# Side-chain swaps in a nanobody against a lipoprotein

The target was a lipoprotein, or possibly one domain of it: MRVWLGASLMGLLAGCSLPTALAPGKPNVSEITSKTPKDYAQCVLPAWQRETSRTTQTDISNGYRITAPGSLASDEIVEVVKSKNGSLVSLYQGTPWAKSGSLKKVVQDCL

The starting nanobody, numbered sequentially along the chain like the target, was: DVQLQASGGGSVQAGGSLRLSCVASQNIFSFKTMGWYRQVPGSQRERVALIAGSVTDYAGSVEGRFTISRDNAKNSIYLQMNNLKPEDSAVYYCRALRDTEYWGQGTQVTVSS

Here is the predicted structure of the unmutated complex.
Amino acid sequence: MRVWLGASLMGLLAGCSLPTALAPGKPNVSEITSKTPKDYAQCVLPAWQRETSRTTQTDISNGYRITAPGSLASDEIVEVVKSKNGSLVSLYQGTPWAKSGSLKKVVQDCL
Amino acid sequence: DVQLQASGGGSVQAGGSLRLSCVASQNIFSFKTMGWYRQVPGSQRERVALIAGSVTDYAGSVEGRFTISRDNAKNSIYLQMNNLKPEDSAVYYCRALRDTEYWGQGTQVTVSS
């Protein structure tokens, strides 16, 4: 019967530690670019939003995650993170029969 | 059309070295990324090494043993593979990205213990 400090600390821990996209495992695309994560994300985000208007960008450790929500299929996610002298780009298309060729083309074109 | 020709595969004992070459039919400055992938039968192709301008990246399993490089005058990239392990046995493919993906034919690497 001792509930003293639980509410104020949980928000900080949840914000800093766990990239949720890592659980599915295998990216459909793994690429590098000389662009910064910011420059790369600025290329992808508007193009993905034009195809999937509810597309969002969130900050992750050393980079960004851009998520195009699926309706009947899994979300399609691209992550761009800072690497030595450039950026690493990973595209996750979790539903093989529904994966978007046009979203993949944007990921490649923006490199 | 872009053509990529990979060569330099062969059979070596564990601990040995091989150097793969990939020659492009067009100026390699036109590509955003070039690199090497490998495939074991029954598995998906996996990334081995990428090069984009002066930026390189390696799969963790090969880092420190493999080195990707480019020679613009010869329109070529190379993969120097040192301290080879049986797990490195695969067909190795050269790949280039511009407007679309272009793939070479592949060259077999076999590492025996």
């Amino acid at each position: 019967m001792r509930v003293w400090l639980g509410a104020s600390l949980m928000g900080l821990l949840a914000g800093c530690s766990l990239p949720t996209a890592l659980a599915p495992g295998k990216p459909n695309v793994s690429e590098i670019t000389s662009k910064t994560p910011k420059d790369y994300a600025q290329c992808v985000l508007p193009a993905w939003q034009r195809e999937t208007s509810r597309t969002t960008q969130t900050d992750i450790s050393n980079g960004y995650r851009i998520t195009a929500p699926g309706s009947l299929a899994s979300d399609e996610i691209v992550e761009v993170v800072k690497s030595k002298n450039g950026s690493l780009v990973s595209l996750y298309q979790g539903t093989p029969w529904a994966k978007s060729g046009s979203l993949k083309k944007v990921v490649q074109d923006c490199l | 059309d872009v053509q990529l020709q990979a060569s330099g595969g062969g059979s070596v004992q564990a601990g040995g070295s091989l150097r793969l070459s990939c020659v492009a039919s067009q100026n390699i400055f036109s590509f955003k990324t070039m690199g090497w992938y490998r495939q074991v039968p029954g598995s998906q192709r996996e990334r081995v090494a990428l090069i984009a301008g002066s930026v390189t990246d390696y799969a963790g399993s090969v880092e420190g043993r493999f080195t990707i490089s480019r020679d613009n005058a010869k329109n070529s990239i190379y993969l120097q593979m040192n301290n080879l392990k049986p797990e490195d046995s695969a067909v190795y493919y050269c790949r280039a990205l511009r407007d679309t993906e272009y793939w070479g034919q592949g060259t077999q690497v076999t590492v025996s213990s």

All structures and binding effects here were predicted by computation, and none was checked in an experiment.

## The CDR3 and CDR1 contacts

The first design combined R95->Y and L97->F in CDR3, and computed binding fell far below that of the starting nanobody, which served as the reference. Binder R95 had formed a salt bridge with target E31, on a strand, while L97 had rested against target Q108, on a helix. The variant could not be placed reliably, and this pair alone could not show which swap was responsible.

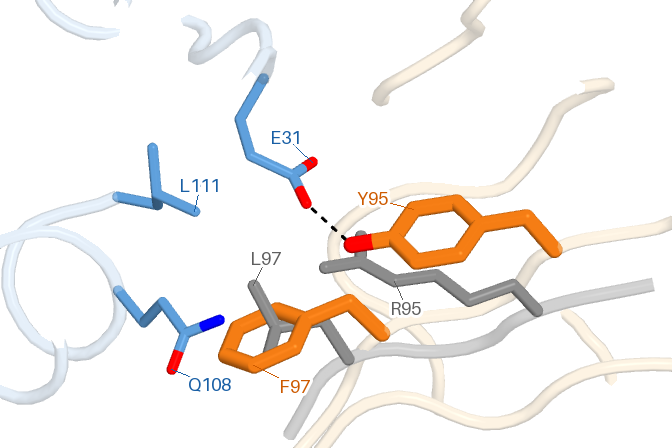
R95->Y and L97->F near target E31, Q108 and L111, with old side chains in gray, new ones in orange and target residues in blue. Dashes in these pictures mark polar contacts in a single prediction; some don't hold up in repeat predictions, and the text doesn't count them.

Pairing T33->I in CDR1 with L97->P also had a strongly negative predicted effect. The original side chains had touched target I32 and Q108, respectively, but their replacements had no dependable modeled position. Proline may have distorted CDR3, or the threonine hydroxyl may have been missed; the two effects were not separated.

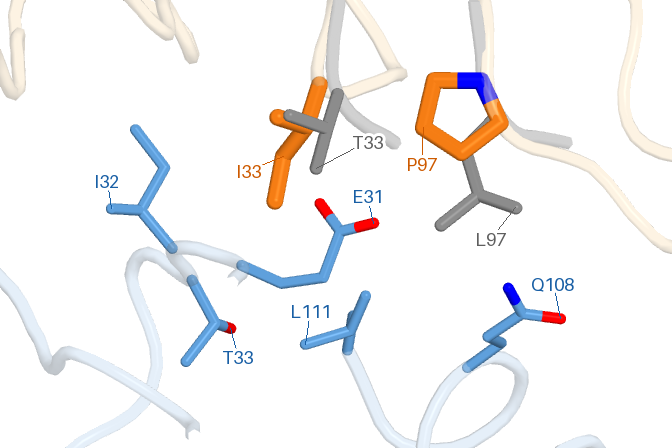
Binder T33->I and L97->P laid onto the reference pose, with target E31, I32, T33, Q108 and L111.

With E101->W in CDR3, the nanobody was predicted to bind worse. The glutamate had made a salt bridge with target K104 and a hydrogen bond with target Q108. The new arrangement was uncertain, but tryptophan cannot supply a negative charge, so losing the ion pair was a plausible cause.

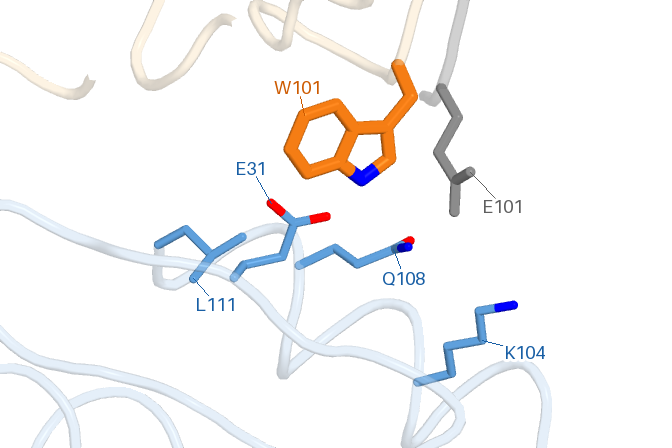
E101->W beside target E31, K104, Q108 and L111.

The CDR1 swap K32->W gave a much poorer predicted binder. Lysine had donated a hydrogen bond to the backbone of target D109 and lain against the terminal residue, L111. No trustworthy pose emerged for tryptophan, whose rigid, neutral ring may have been unable to stand in for a flexible chain with a charged tip.

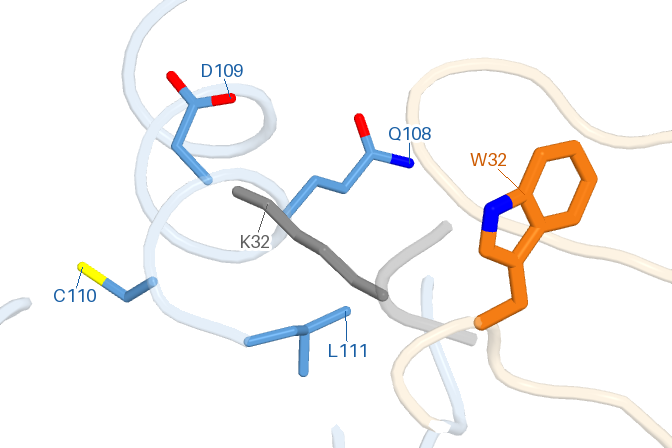
K32->W with target Q108, D109, C110 and L111.

T100->Q in CDR3 was predicted to be harmless, though it brought no gain. Neither threonine nor glutamine kept up a contact with the target, which fit the lack of change. The starting nanobody remained the reference.

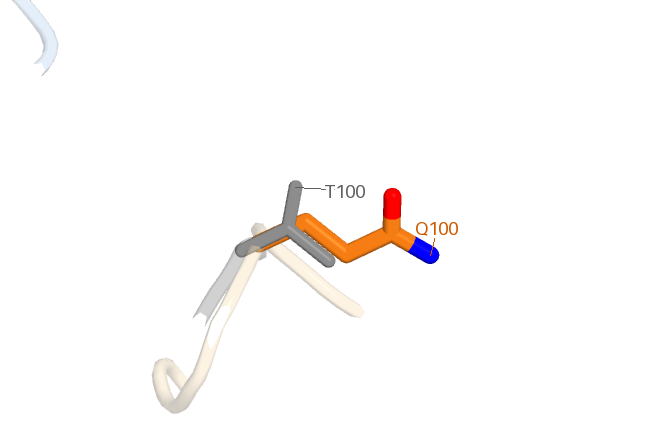
T100->Q, with no target residue close enough to be drawn.

When L97->F was tried alone, computed binding went down. Leucine had sat against target Q108, whereas the phenylalanine variant lacked a well-defined binding mode. Both side chains are hydrophobic, so the size or flat shape of the ring was the likelier problem.

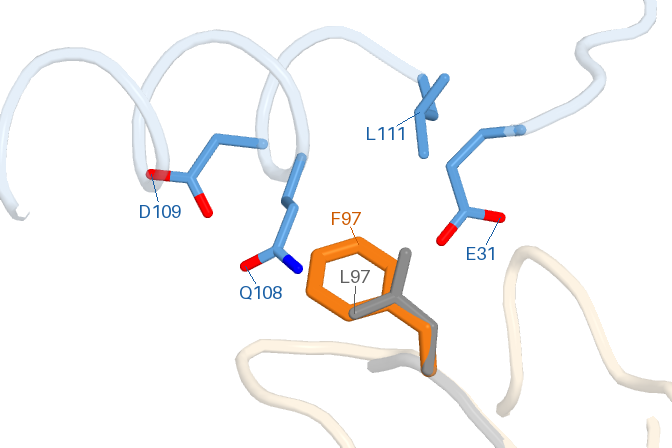
L97->F overlaid on the reference pose, near target E31, Q108, D109 and L111.

R95->Y alone left predicted binding about the same. Tyrosine replaced the salt bridge to target E31 with a hydrogen bond and packing against that residue. Binder T33 also met E31, and binder K32 and Y37 gained hydrogen bonds to the backbones of target Q108 and S30, respectively. These contacts may have offset the lost charge. The swap was not kept, but it suggested that the first design's drop had depended on L97->F, perhaps aggravated by a second nearby ring.

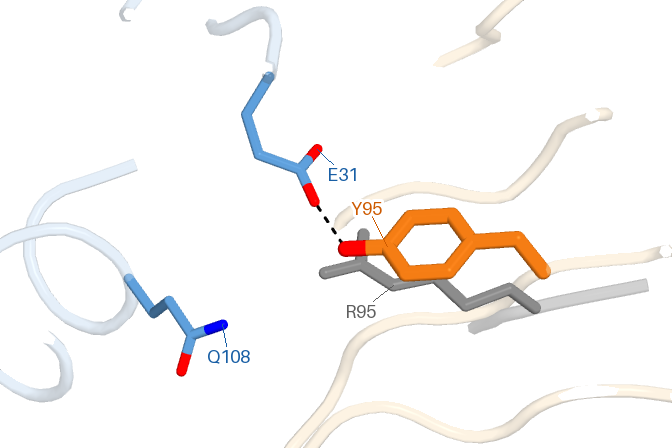
R95->Y alongside target E31 and Q108.

## The target's strands and C-terminal end

In CDR2, L50->F was predicted to be very harmful. Leucine had lain across target E31 and I32, and the variant could not be positioned with any certainty. One reading was that the space over this strand was too tight for an aromatic ring.

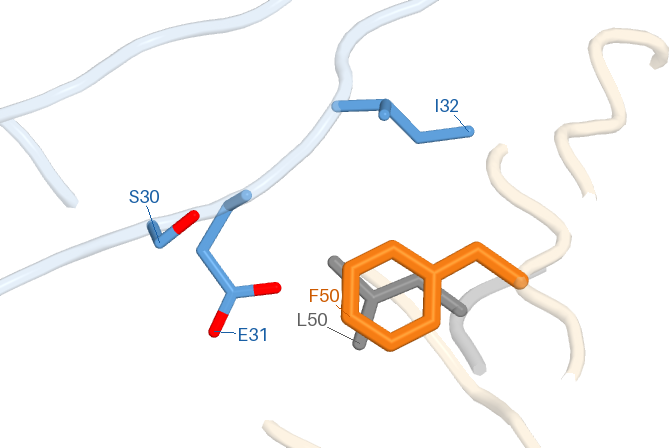
L50->F with target S30, E31 and I32.

The charge reversal D57->K, also in CDR2, had a negative predicted effect. Aspartate had been in contact with two hydrophobic target residues, I32 and L88. Lysine's contacts were unresolved, but a longer side chain that still carried a charge may have suited that patch even less.

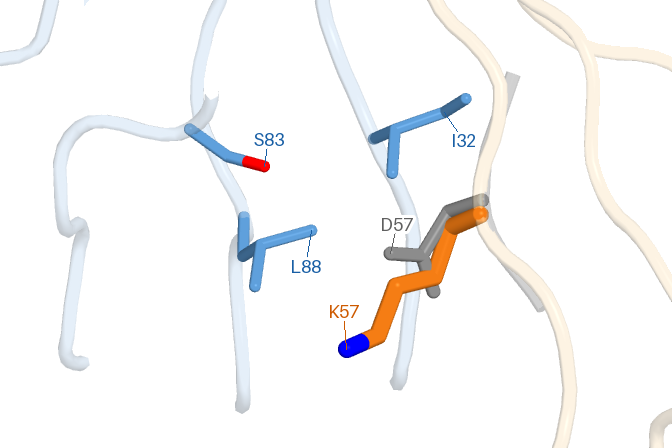
D57->K near target I32, S83 and L88.

Back in CDR1, K32->M lowered computed binding. Methionine resembles lysine's flexible stem but cannot donate the hydrogen bond that had reached the backbone of target D109. Although no reliable structure supported the inference, the methionine and tryptophan results together pointed to a role for the charged amino group.

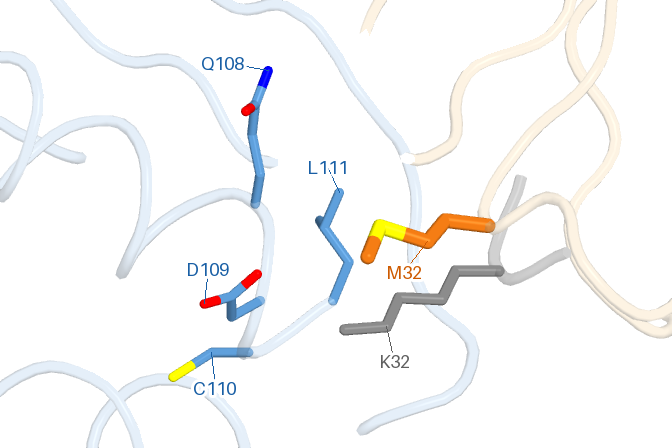
K32->M beside target Q108, D109, C110 and L111.

A design with both T33->S and D57->N was predicted to bind about as well as the reference. Binder position 33 exchanged its packing against target I32 for a hydrogen bond to target E31, and N57 touched I32 but no longer L88. Binder K32 moved its backbone hydrogen bond from target D109 to Q108 and formed a salt bridge with D109, while binder E101 lost its hydrogen bond to Q108. The gains and losses apparently balanced, and the pair was set aside.

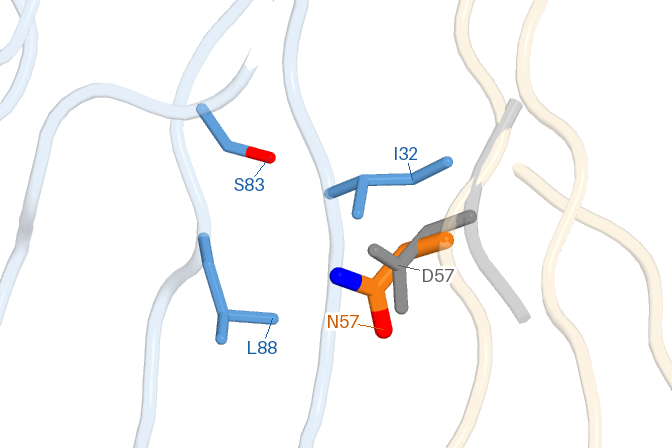
The D57->N swap of the paired design, with target I32, S83 and L88.

On its own, D57->N was predicted to be helpful, and this design became the reference. Asparagine kept the contacts with target I32 and L88, so the benefit may have come from placing a neutral group of similar size against hydrophobic residues. Binder E46 gained a salt bridge with target K26, binder L50 reached target S30, and the K32 hydrogen bond again shifted from D109 to Q108. The comparison implied that T33->S had cancelled this benefit in the pair.

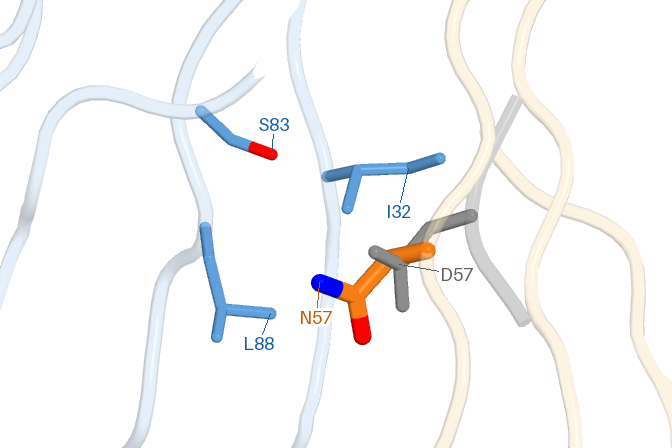
D57->N alone, with target I32, S83 and L88.

## CDR2 around target I32

Adding V55->L raised computed binding, and the swap joined N57 in the reference. Valine had touched target I32, S34, N85 and G86; leucine gave up G86 and reached target T33. The binder's own T33 gained packing against target E31 and a hydrogen bond to the I32 backbone, while framework Q44 bonded to the backbone of target K26. The longer side chain may have seated the nanobody better along the strand.

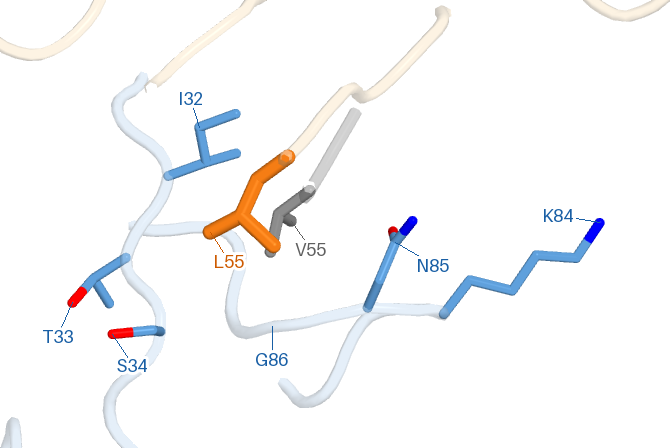
V55->L among target I32, T33, S34, K84, N85 and G86.

Together, L50->I and A52->F had an essentially neutral predicted effect and were not carried forward. Isoleucine covered target S30, E31 and I32 as leucine had, and phenylalanine met I32 as alanine had. Binder N57 took over from R47 in touching target L88, and binder Q44 lost its bond to target K26. The added bulk at position 52 was tolerated in this pair but found no new partner.

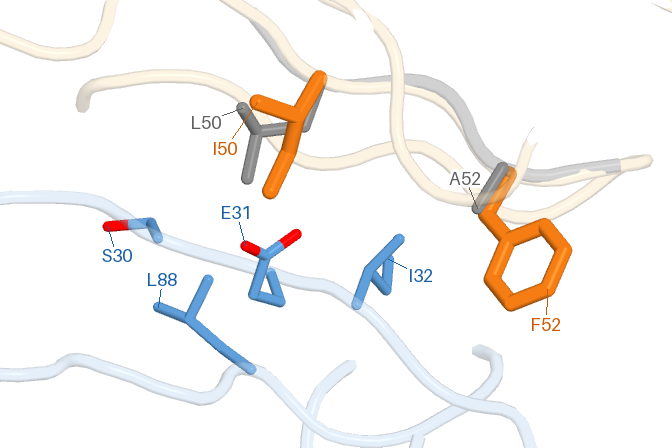
L50->I and A52->F with target S30, E31, I32 and L88.

L50->M made a poorer predicted binder. Methionine touched the same target residues, S30, E31 and I32, so its own contacts did not explain the drop. Elsewhere, binder T33 lost its contact with E31 and its bond to I32, and binder Q44 lost its bond to target K26. Those losses may have outweighed new contacts from binder L55 to target G86 and from binder E101 to target Q108.

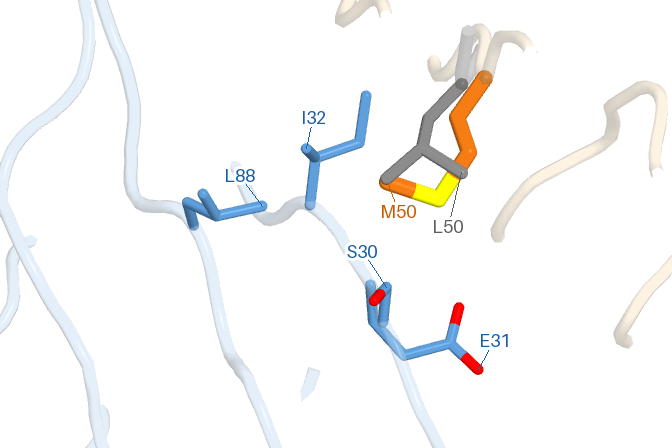
L50->M near target S30, E31, I32 and L88.

## CDR3 between target E31 and Q108

With L97->I, computed binding went down sharply. Isoleucine still touched target Q108 and also reached E31, while binder K32 bonded to the target D109 backbone and binder R47 met target S30. However, binder T33 and Q44 lost the same contacts as with L50->M. Branching closer to the backbone may have shifted the loop, though the contacts did not account for so large a drop.

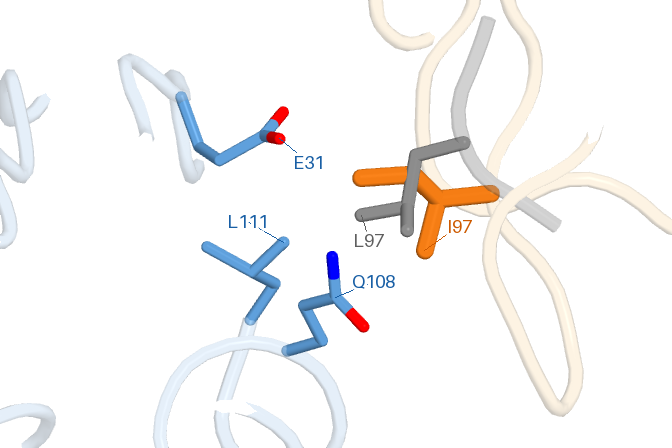
L97->I beside target E31, Q108 and L111.

The combination of R95->K and T100->Q had a positive predicted effect, and both swaps were kept. Lysine preserved the salt bridge with target E31 and traded arginine's contact with target V29 for a hydrogen bond to the S30 backbone. Binder T100 had only grazed target Q108, and Q100 had no lasting contact. Binder R47 and L97 gained packing against target S30 and E31, respectively, although binder T33 lost its bond to I32 and binder E101 came close to the similarly charged E31. The contacts made lysine the likelier contributor, but it was never tried alone.

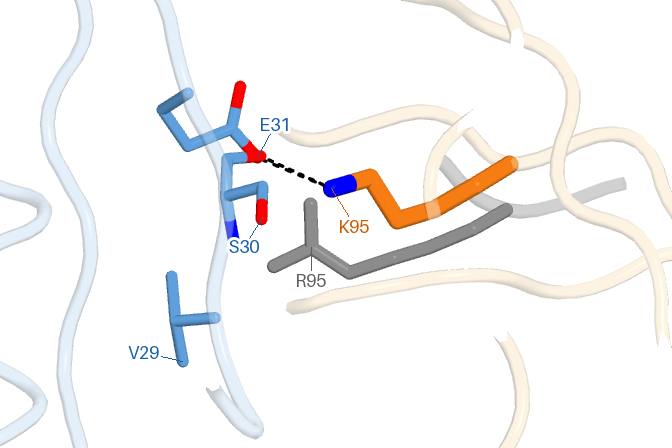
R95->K with target V29, S30 and E31.

## The interface as a whole

The best design carried V55->L, D57->N, R95->K and T100->Q. It was predicted to bind far better than the starting nanobody, with moderate confidence in the modeled interface.

Its sequence was: DVQLQASGGGSVQAGGSLRLSCVASQNIFSFKTMGWYRQVPGSQRERVALIAGSLTNYAGSVEGRFTISRDNAKNSIYLQMNNLKPEDSAVYYCKALRDQEYWGQGTQVTVSS

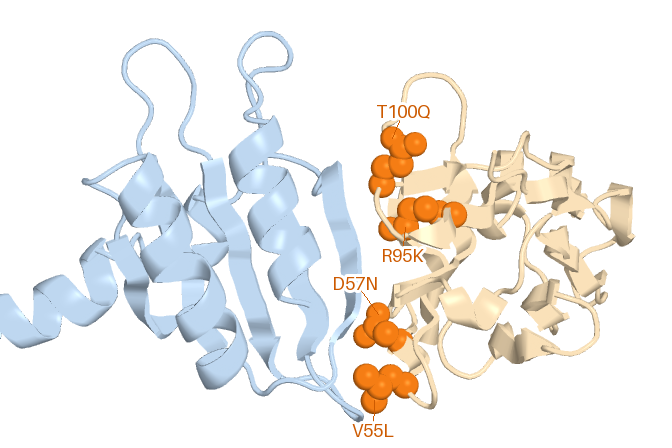
The whole final complex, with the target in pale blue, the binder in pale orange and side chains that differ from the start as orange spheres.

Along the target's S30 to S34 stretch, the predictions favored a largely hydrophobic CDR2 surface: leucine at binder positions 50 and 55, and neutral asparagine at 57 in preference to aspartate or lysine. Target E31 was best served by polar partners, with threonine at binder 33 and a hydrogen-bond donor at 95. The best design had lysine there, while arginine and tyrosine had performed about equally.

Toward the target's C terminus, the predictions favored keeping binder K32 for Q108 and D109, binder E101 for K104, and specifically leucine at binder 97. The framework added modeled contacts, including Y37 with target S30, Q44 and E46 with target K26, and E63 with target K84, though these positions were never varied. Binder position 100 appeared to matter little.

The swaps to avoid, according to the predictions, were those that removed the charge at binder 32 or 101, put phenylalanine at 50 or 97, or reshaped those leucines even as mildly as L50->M and L97->I.